# Mutating a minibinder against a TlpA family protein disulfide reductase

The target is a TlpA family protein disulfide reductase from Amycolatopsis balhimycina.

Target sequence: MCALLTAGSLLLNLGVVRRLREHESVLSEIRMRPPATPVLAIEPGESPTPFEAVDVDGRELTNRTIAFSRVTFFTADCQACEKALPEFLARPAADGEQTIAVVVGPEPATADQVERLRDRARVVREDFGGPVSTAFGVRGFPVTVLLDEDGRAATDLGGSDAAARNALVS

Starting binder: SKEEQMLYMQYSYFQNKFEDGDDSLEKLRELIEYFIKNFRKNGMEELAEIFKEKKPEIKSKEDLQEFFEELLQ

Here is the predicted structure of the unmutated complex.
Amino acid sequence: MCALLTAGSLLLNLGVVRRLREHESVLSEIRMRPPATPVLAIEPGESPTPFEAVDVDGRELTNRTIAFSRVTFFTADCQACEKALPEFLARPAADGEQTIAVVVGPEPATADQVERLRDRARVVREDFGGPVSTAFGVRGFPVTVLLDEDGRAATDLGGSDAAARNALVS
Amino acid sequence: SKEEQMLYMQYSYFQNKFEDGDDSLEKLRELIEYFIKNFRKNGMEELAEIFKEKKPEIKSKEDLQEFFEELLQ
């Protein structure tokens, strides 16, 4: 009995030591990268990496079924997202174009956004690190990606307008 | 990396949530626990342990902001 408890304790201690060594490696990689001006999601010409998700109505959504869509990522407690939400709902869809909202954050805080979007869009709610936001390379909110018929990001009329307009005026 | 991407999303959410005022230590620590759960669900055990070890040192939103900025520099 004592030998088994002692062996179990040693294995737990060895696991902690190994994890601390891996700690240094991950931190070193993060710190060595230059600070990036955030690109908030995949850029025109790129595609989401493979993913599988389920929308709030229980329907599957994958990288293979998300083509020809407008995908907007929202988070809770976000004033810019609250401004973007009615604009998102008001924007007309092309024939056959899917309207998709991904709401990212804690379930209690995101519930209101999910209910407001649900009747007009396919809605996925996920925690940070969830499959859709990961596949689209999302780094901030709100952000919109327009996918073409081949599942590639295209230039969005809304998603890049502010940045493009600012560049022209400067 | 997936780790850097998640840190950017979490930092953005934190900044928005606490933008307008002082929040209790309890709320800050609840948010840190949520972030730890995000890391563990995604196999990022090293980041989970880093945040767990740092949590007792976080006494204000400024402390957490400084910590994120250090990680993302």

All structures and binding effects here are computed rather than measured, so they may be mistaken.

## Helix 4, a loop and the start of helix 1

Problem: In trial 1, what does leucine in place of the binder's Glu70 do?

Solution: Predicted affinity is about the same. Neither side chain makes a lasting target contact from helix 4, which probably explains the tolerance. The starting binder remains the current lead.

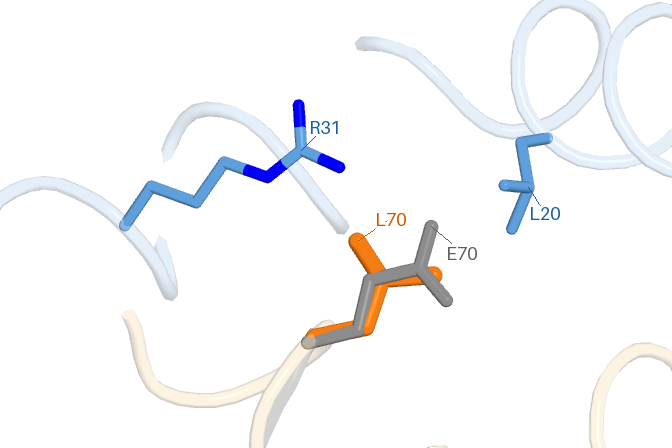
Leucine (orange, new) in place of Glu70 (gray, old), overlaid with target Leu20 and Arg31 (blue). Only one of the repeated predictions is pictured each time, with dashes for its possible hydrogen bonds; only those that persist from model to model count as bonds in the text.

Problem: Trial 2 puts histidine in place of the binder's loop residue Glu19. What follows?

Solution: Predicted affinity hardly moves. Both residues only graze target Gln79, so the negative charge seems to contribute little. Glu19 stays.

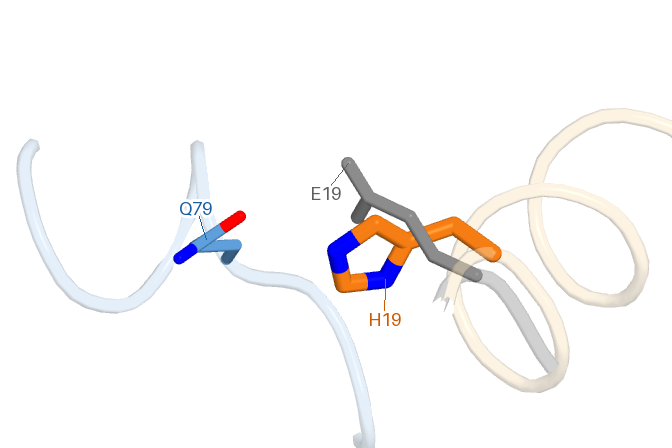
Histidine in place of Glu19, with target Gln79.

Problem: How does aspartate in place of Glu4, on binder helix 1, fare in trial 3?

Solution: It leaves predicted affinity level. The shorter acid preserves the salt bridge to target Arg139 and adds packing and a salt bridge with target Arg33. The extra pairing brings no evident benefit, and Glu4 stays.

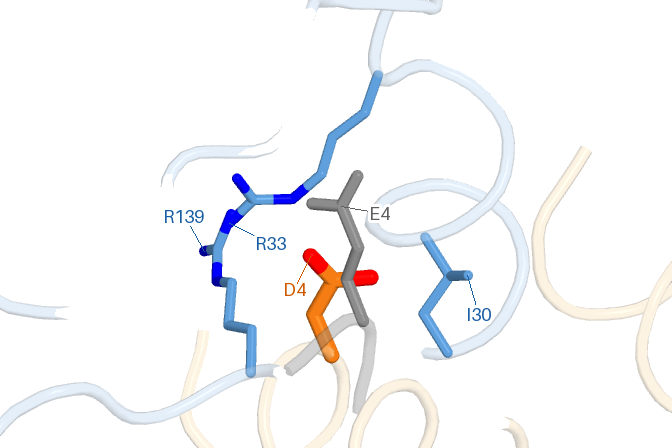
Aspartate in place of Glu4, with target Arg33 and Arg139.

## Around target Phe128

Problem: Trial 4 has arginine in place of Phe35, on binder helix 2. What happens?

Solution: Predicted affinity is far lower. Phe35 rests against target Phe128, whereas arginine finds no stable partner. The binder shifts, and its Tyr34 loses a hydrogen bond to the backbone of target Gly105. A charged side chain is probably a poor substitute beside this nonpolar ring, so Phe35 stays.

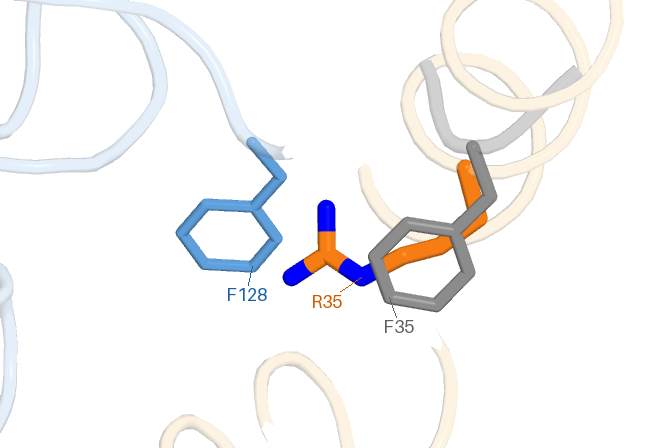
Arginine in place of Phe35, with target Phe128.

Problem: What comes of histidine in place of Asn38, a turn further along helix 2, in trial 5?

Solution: The mutant has much lower predicted affinity and is dropped. Asn38 lies against target Phe128, but histidine meets target Asp127 instead. Binder Tyr34 loses its Gly105 hydrogen bond and its Asp127 packing, and binder Tyr13 loses its hydrogen bond to target Asp77. The ring may crowd this area.

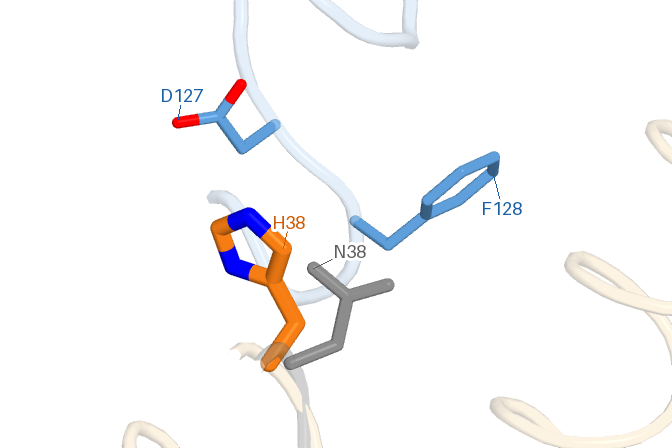
Histidine in place of Asn38, overlaid with target Asp127 and Phe128.

Problem: In trial 6, what is the effect of phenylalanine in place of Met9, on binder helix 1?

Solution: Predicted affinity is far lower, so Met9 stays. Both side chains touch target Phe128, Val138, Arg139 and Phe141, but the binder moves. Its Glu4 loses the Arg139 salt bridge, and its Gln5 loses packing on target Gly137 and a hydrogen bond to the backbone of target Ser133. Flexible methionine probably fits where a rigid ring cannot.

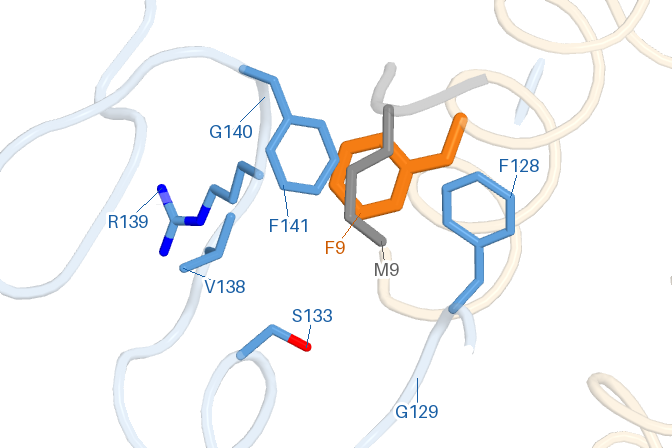
Phenylalanine in place of Met9, with target Phe128, Val138, Arg139 and Phe141.

## Along helices 1 and 2

Problem: Trial 7 places glutamine in place of Asn16, on binder helix 1. What results?

Solution: Predicted affinity is higher, and this design becomes the current lead. Glutamine retains the packing on target Cys78 and adds a hydrogen bond to the backbone of target Phe141, plausibly because its extra carbon extends the amide's reach. Binder Glu4 and Leu47 also gain contacts with target Arg33 and Val26, respectively.

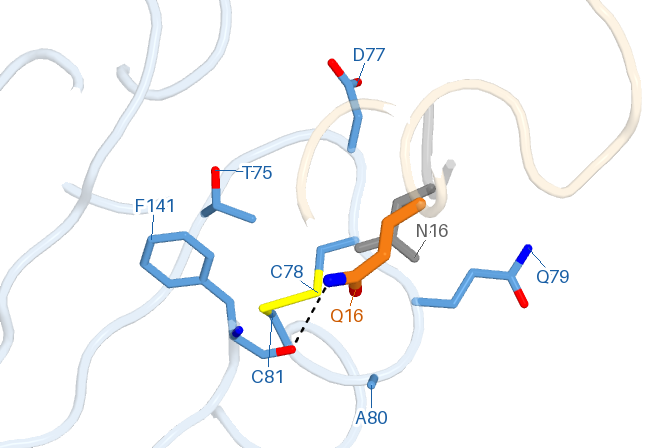
Glutamine in place of Asn16, with target Cys78 and Phe141.

Problem: What does leucine in place of the binder's Asn38 do in trial 8?

Solution: It gives far lower predicted affinity and is discarded. Leucine keeps the contact with target Phe128 and adds Asp127. Binder Met6 gains target Gly129, but Tyr34 loses both its packing and hydrogen bond with target Gly105, and Gln10 leaves Phe128. A more hydrophobic side chain apparently cannot offset the disturbance.

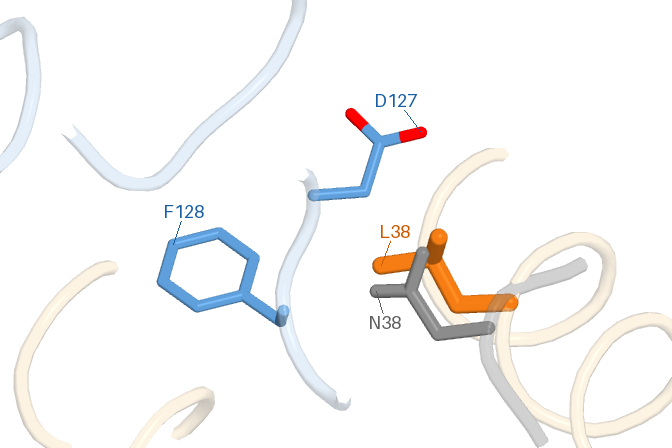
Leucine in place of Asn38, with target Asp127 and Phe128.

Problem: And serine in place of Asn38, in trial 9?

Solution: Predicted affinity is lower, though less severely. Serine spares the Tyr34 hydrogen bond but only brushes target Phe128, suggesting that it is too short. The gains include a hydrogen bond from binder Asn42 to the Phe128 backbone, but they do not compensate, and Asn38 stays.

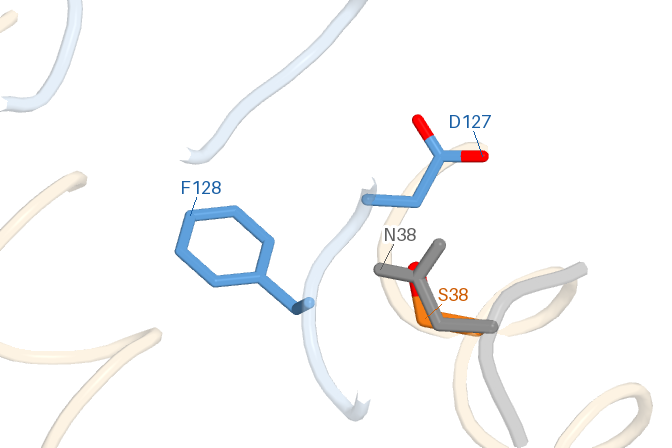
Serine in place of Asn38, with target Asp127 and Phe128.

## The ends of the binder chain

Problem: In trial 10, what follows from serine in place of Gln73, the binder's last residue?

Solution: There is no clear change in predicted affinity, and Gln73 stays. Its faint contacts with target Ile30, Arg31 and Arg33 vanish. The binder also shifts, losing other packing on target Val26 and Arg33, so this patch appears dispensable.

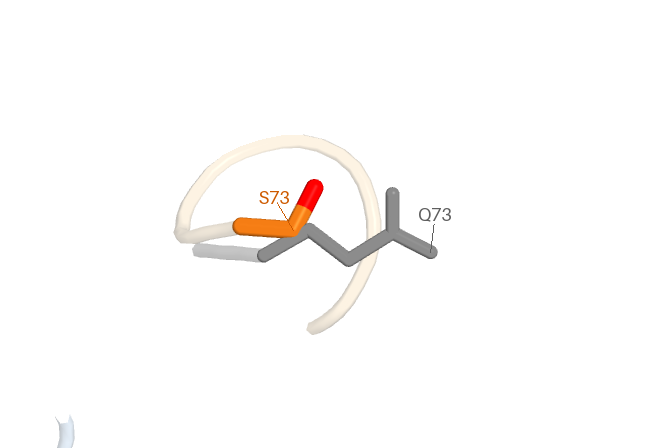
Serine in place of Gln73, with no target residue near enough to draw.

Problem: Trial 11 reverses a charge, with arginine in place of the binder's Glu4. What happens?

Solution: Predicted affinity holds steady, and the mutation is not kept. In the current lead Glu4 leans on target Arg33, while arginine has no lasting contact. Together with trial 3, this suggests that charge matters little here.

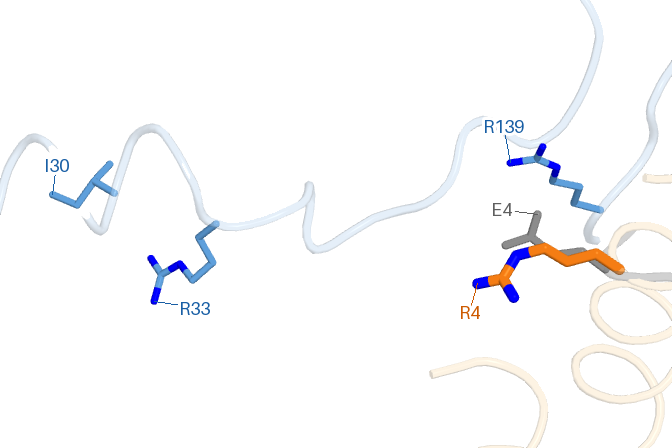
Arginine in place of Glu4, with target Arg33 and Arg139.

Problem: How does serine in place of Lys2, on binder helix 1, fare in trial 12?

Solution: The two designs have similar predicted affinity, so Lys2 stays. Serine gives up only a glancing contact with target Thr134. Changes elsewhere, including a new hydrogen bond between binder Asp20 and target Gln79, have no clear net effect.

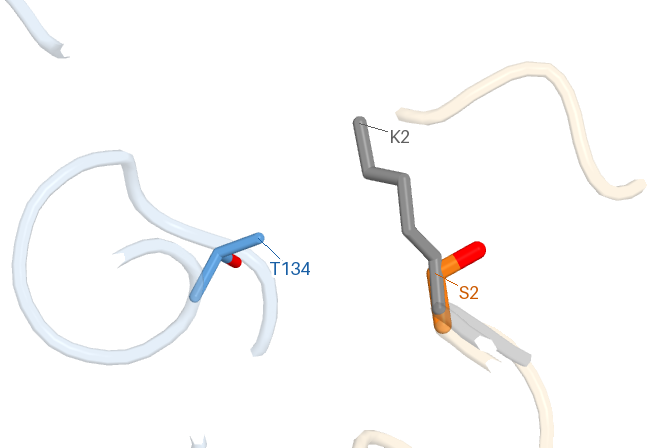
Serine in place of Lys2, with target Thr134.

## Across the helical bundle

Problem: What does trial 13 show for methionine in place of the binder's Asn38?

Solution: Predicted affinity is lower, and the mutation is set aside. Methionine contacts target Asp127 instead of Phe128, the binder shifts, and its Tyr34 again parts from target Gly105. Even a flexible chain seems hard to accommodate when it is larger than asparagine.

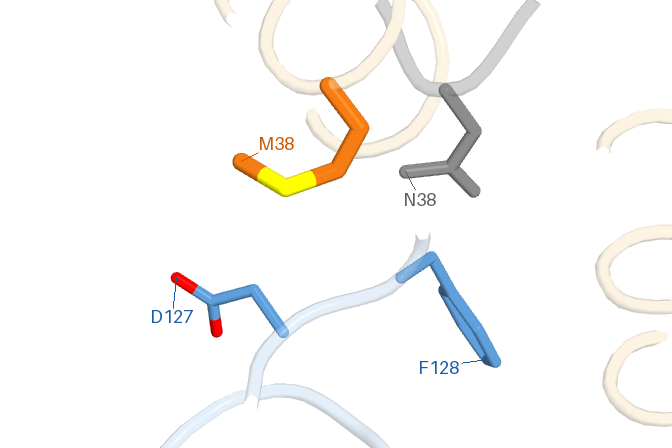
Methionine in place of Asn38, with target Asp127 and Phe128.

Problem: In trial 14, what comes of aspartate in place of Ser12, on binder helix 1?

Solution: Higher predicted affinity makes this the current lead, with Gln16 retained. Like serine, aspartate hydrogen-bonds to the backbone of target Phe141, and it adds packing on Gly140. A carboxylate is a good acceptor for a backbone NH, which may help. The binder shifts too: its Lys2 settles on target Thr134 and its Met9 gains target Ser133, while contacts with target Val26 and Arg33 disappear.

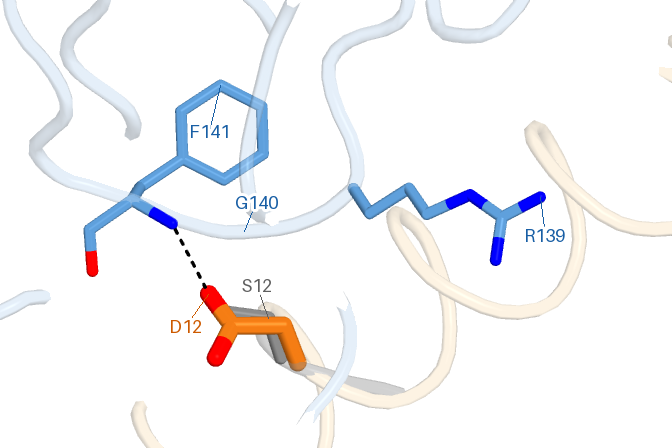
Aspartate in place of Ser12, with target Arg139, Gly140 and Phe141.

Problem: Trial 15 puts phenylalanine in place of the binder's Asn38. What is the effect?

Solution: Predicted affinity is much lower, and Asn38 stays. The ring meets target Asp127 rather than Phe128. As the binder moves, its Tyr34 loses the Gly105 hydrogen bond, Gln10 leaves Phe128 and Met9 leaves target Ser133. Crowding is again a likely cause.

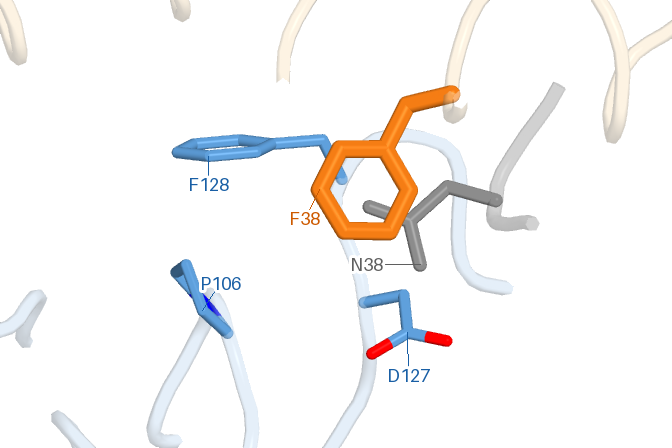
Phenylalanine in place of Asn38, with target Pro106, Asp127 and Phe128.

Problem: What does leucine in place of Phe67, on binder helix 4, do in trial 16?

Solution: Predicted affinity is essentially unchanged, and Phe67 stays. Neither residue has a lasting target contact. The binder shifts and sheds the Lys2–Thr134 and Met9–Ser133 contacts gained in trial 14, which suggests that those matter little.

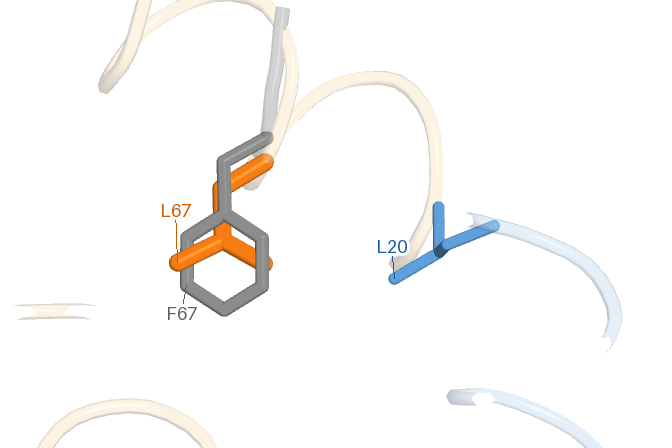
Leucine in place of Phe67, overlaid with target Leu20.

Problem: In trial 17, how does glutamate in place of Gln10, on binder helix 1, fare?

Solution: Predicted affinity stays about level, and Gln10 is kept. The similarly shaped glutamate still lies against target Phe128. Binder Gln5 loses its Ser133 hydrogen bond and Asn38 its Phe128 packing, and the contacts do not explain why this costs so little.

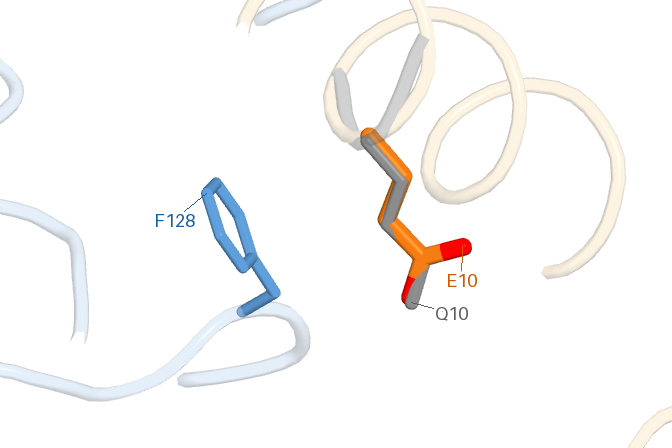
Glutamate in place of Gln10, overlaid with target Phe128.

## The whole interface

The best design comes from trial 14. It carries aspartate in place of Ser12 and glutamine in place of Asn16, and its predicted affinity is far higher than the starting binder's.

Final binder: SKEEQMLYMQYDYFQQKFEDGDDSLEKLRELIEYFIKNFRKNGMEELAEIFKEKKPEIKSKEDLQEFFEELLQ

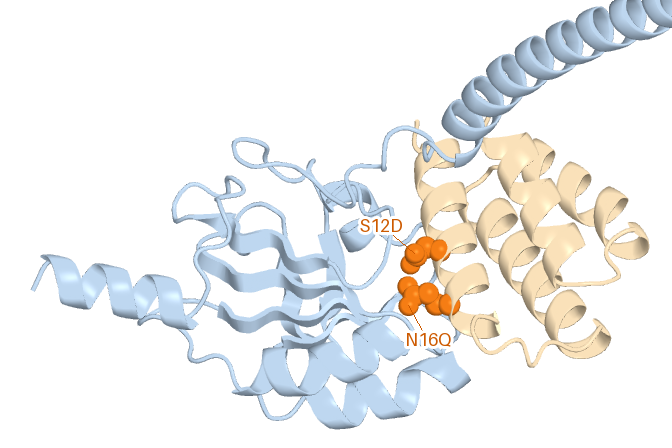
The final complex, with the target pale blue, the binder pale orange, and Asp12 and Gln16 as orange spheres.

The predictions favor a close fit around target Phe128, with flexible methionine at binder position 9, nonpolar phenylalanine at 35 and a compact amide at 38. They also favor polar side chains that reach the backbone of target Phe141: aspartate at 12 and glutamine at 16.

The modelled interface also rests on binder residues that were never mutated. Tyr13 hydrogen-bonds to target Asp77 and Tyr34 to Gly105 and Asp127, while Lys17 and Lys41 form salt bridges with Asp77 and Asp127, respectively.

Binder positions 2, 4, 10, 19, 67, 70 and 73 tolerate the mutations tried without predicted gain. The predictions argue against a rigid ring at 9, arginine at 35, and either enlarging or shrinking Asn38. Every larger residue tried at 38 breaks the hydrogen bond between binder Tyr34 and target Gly105, so that bond appears worth protecting.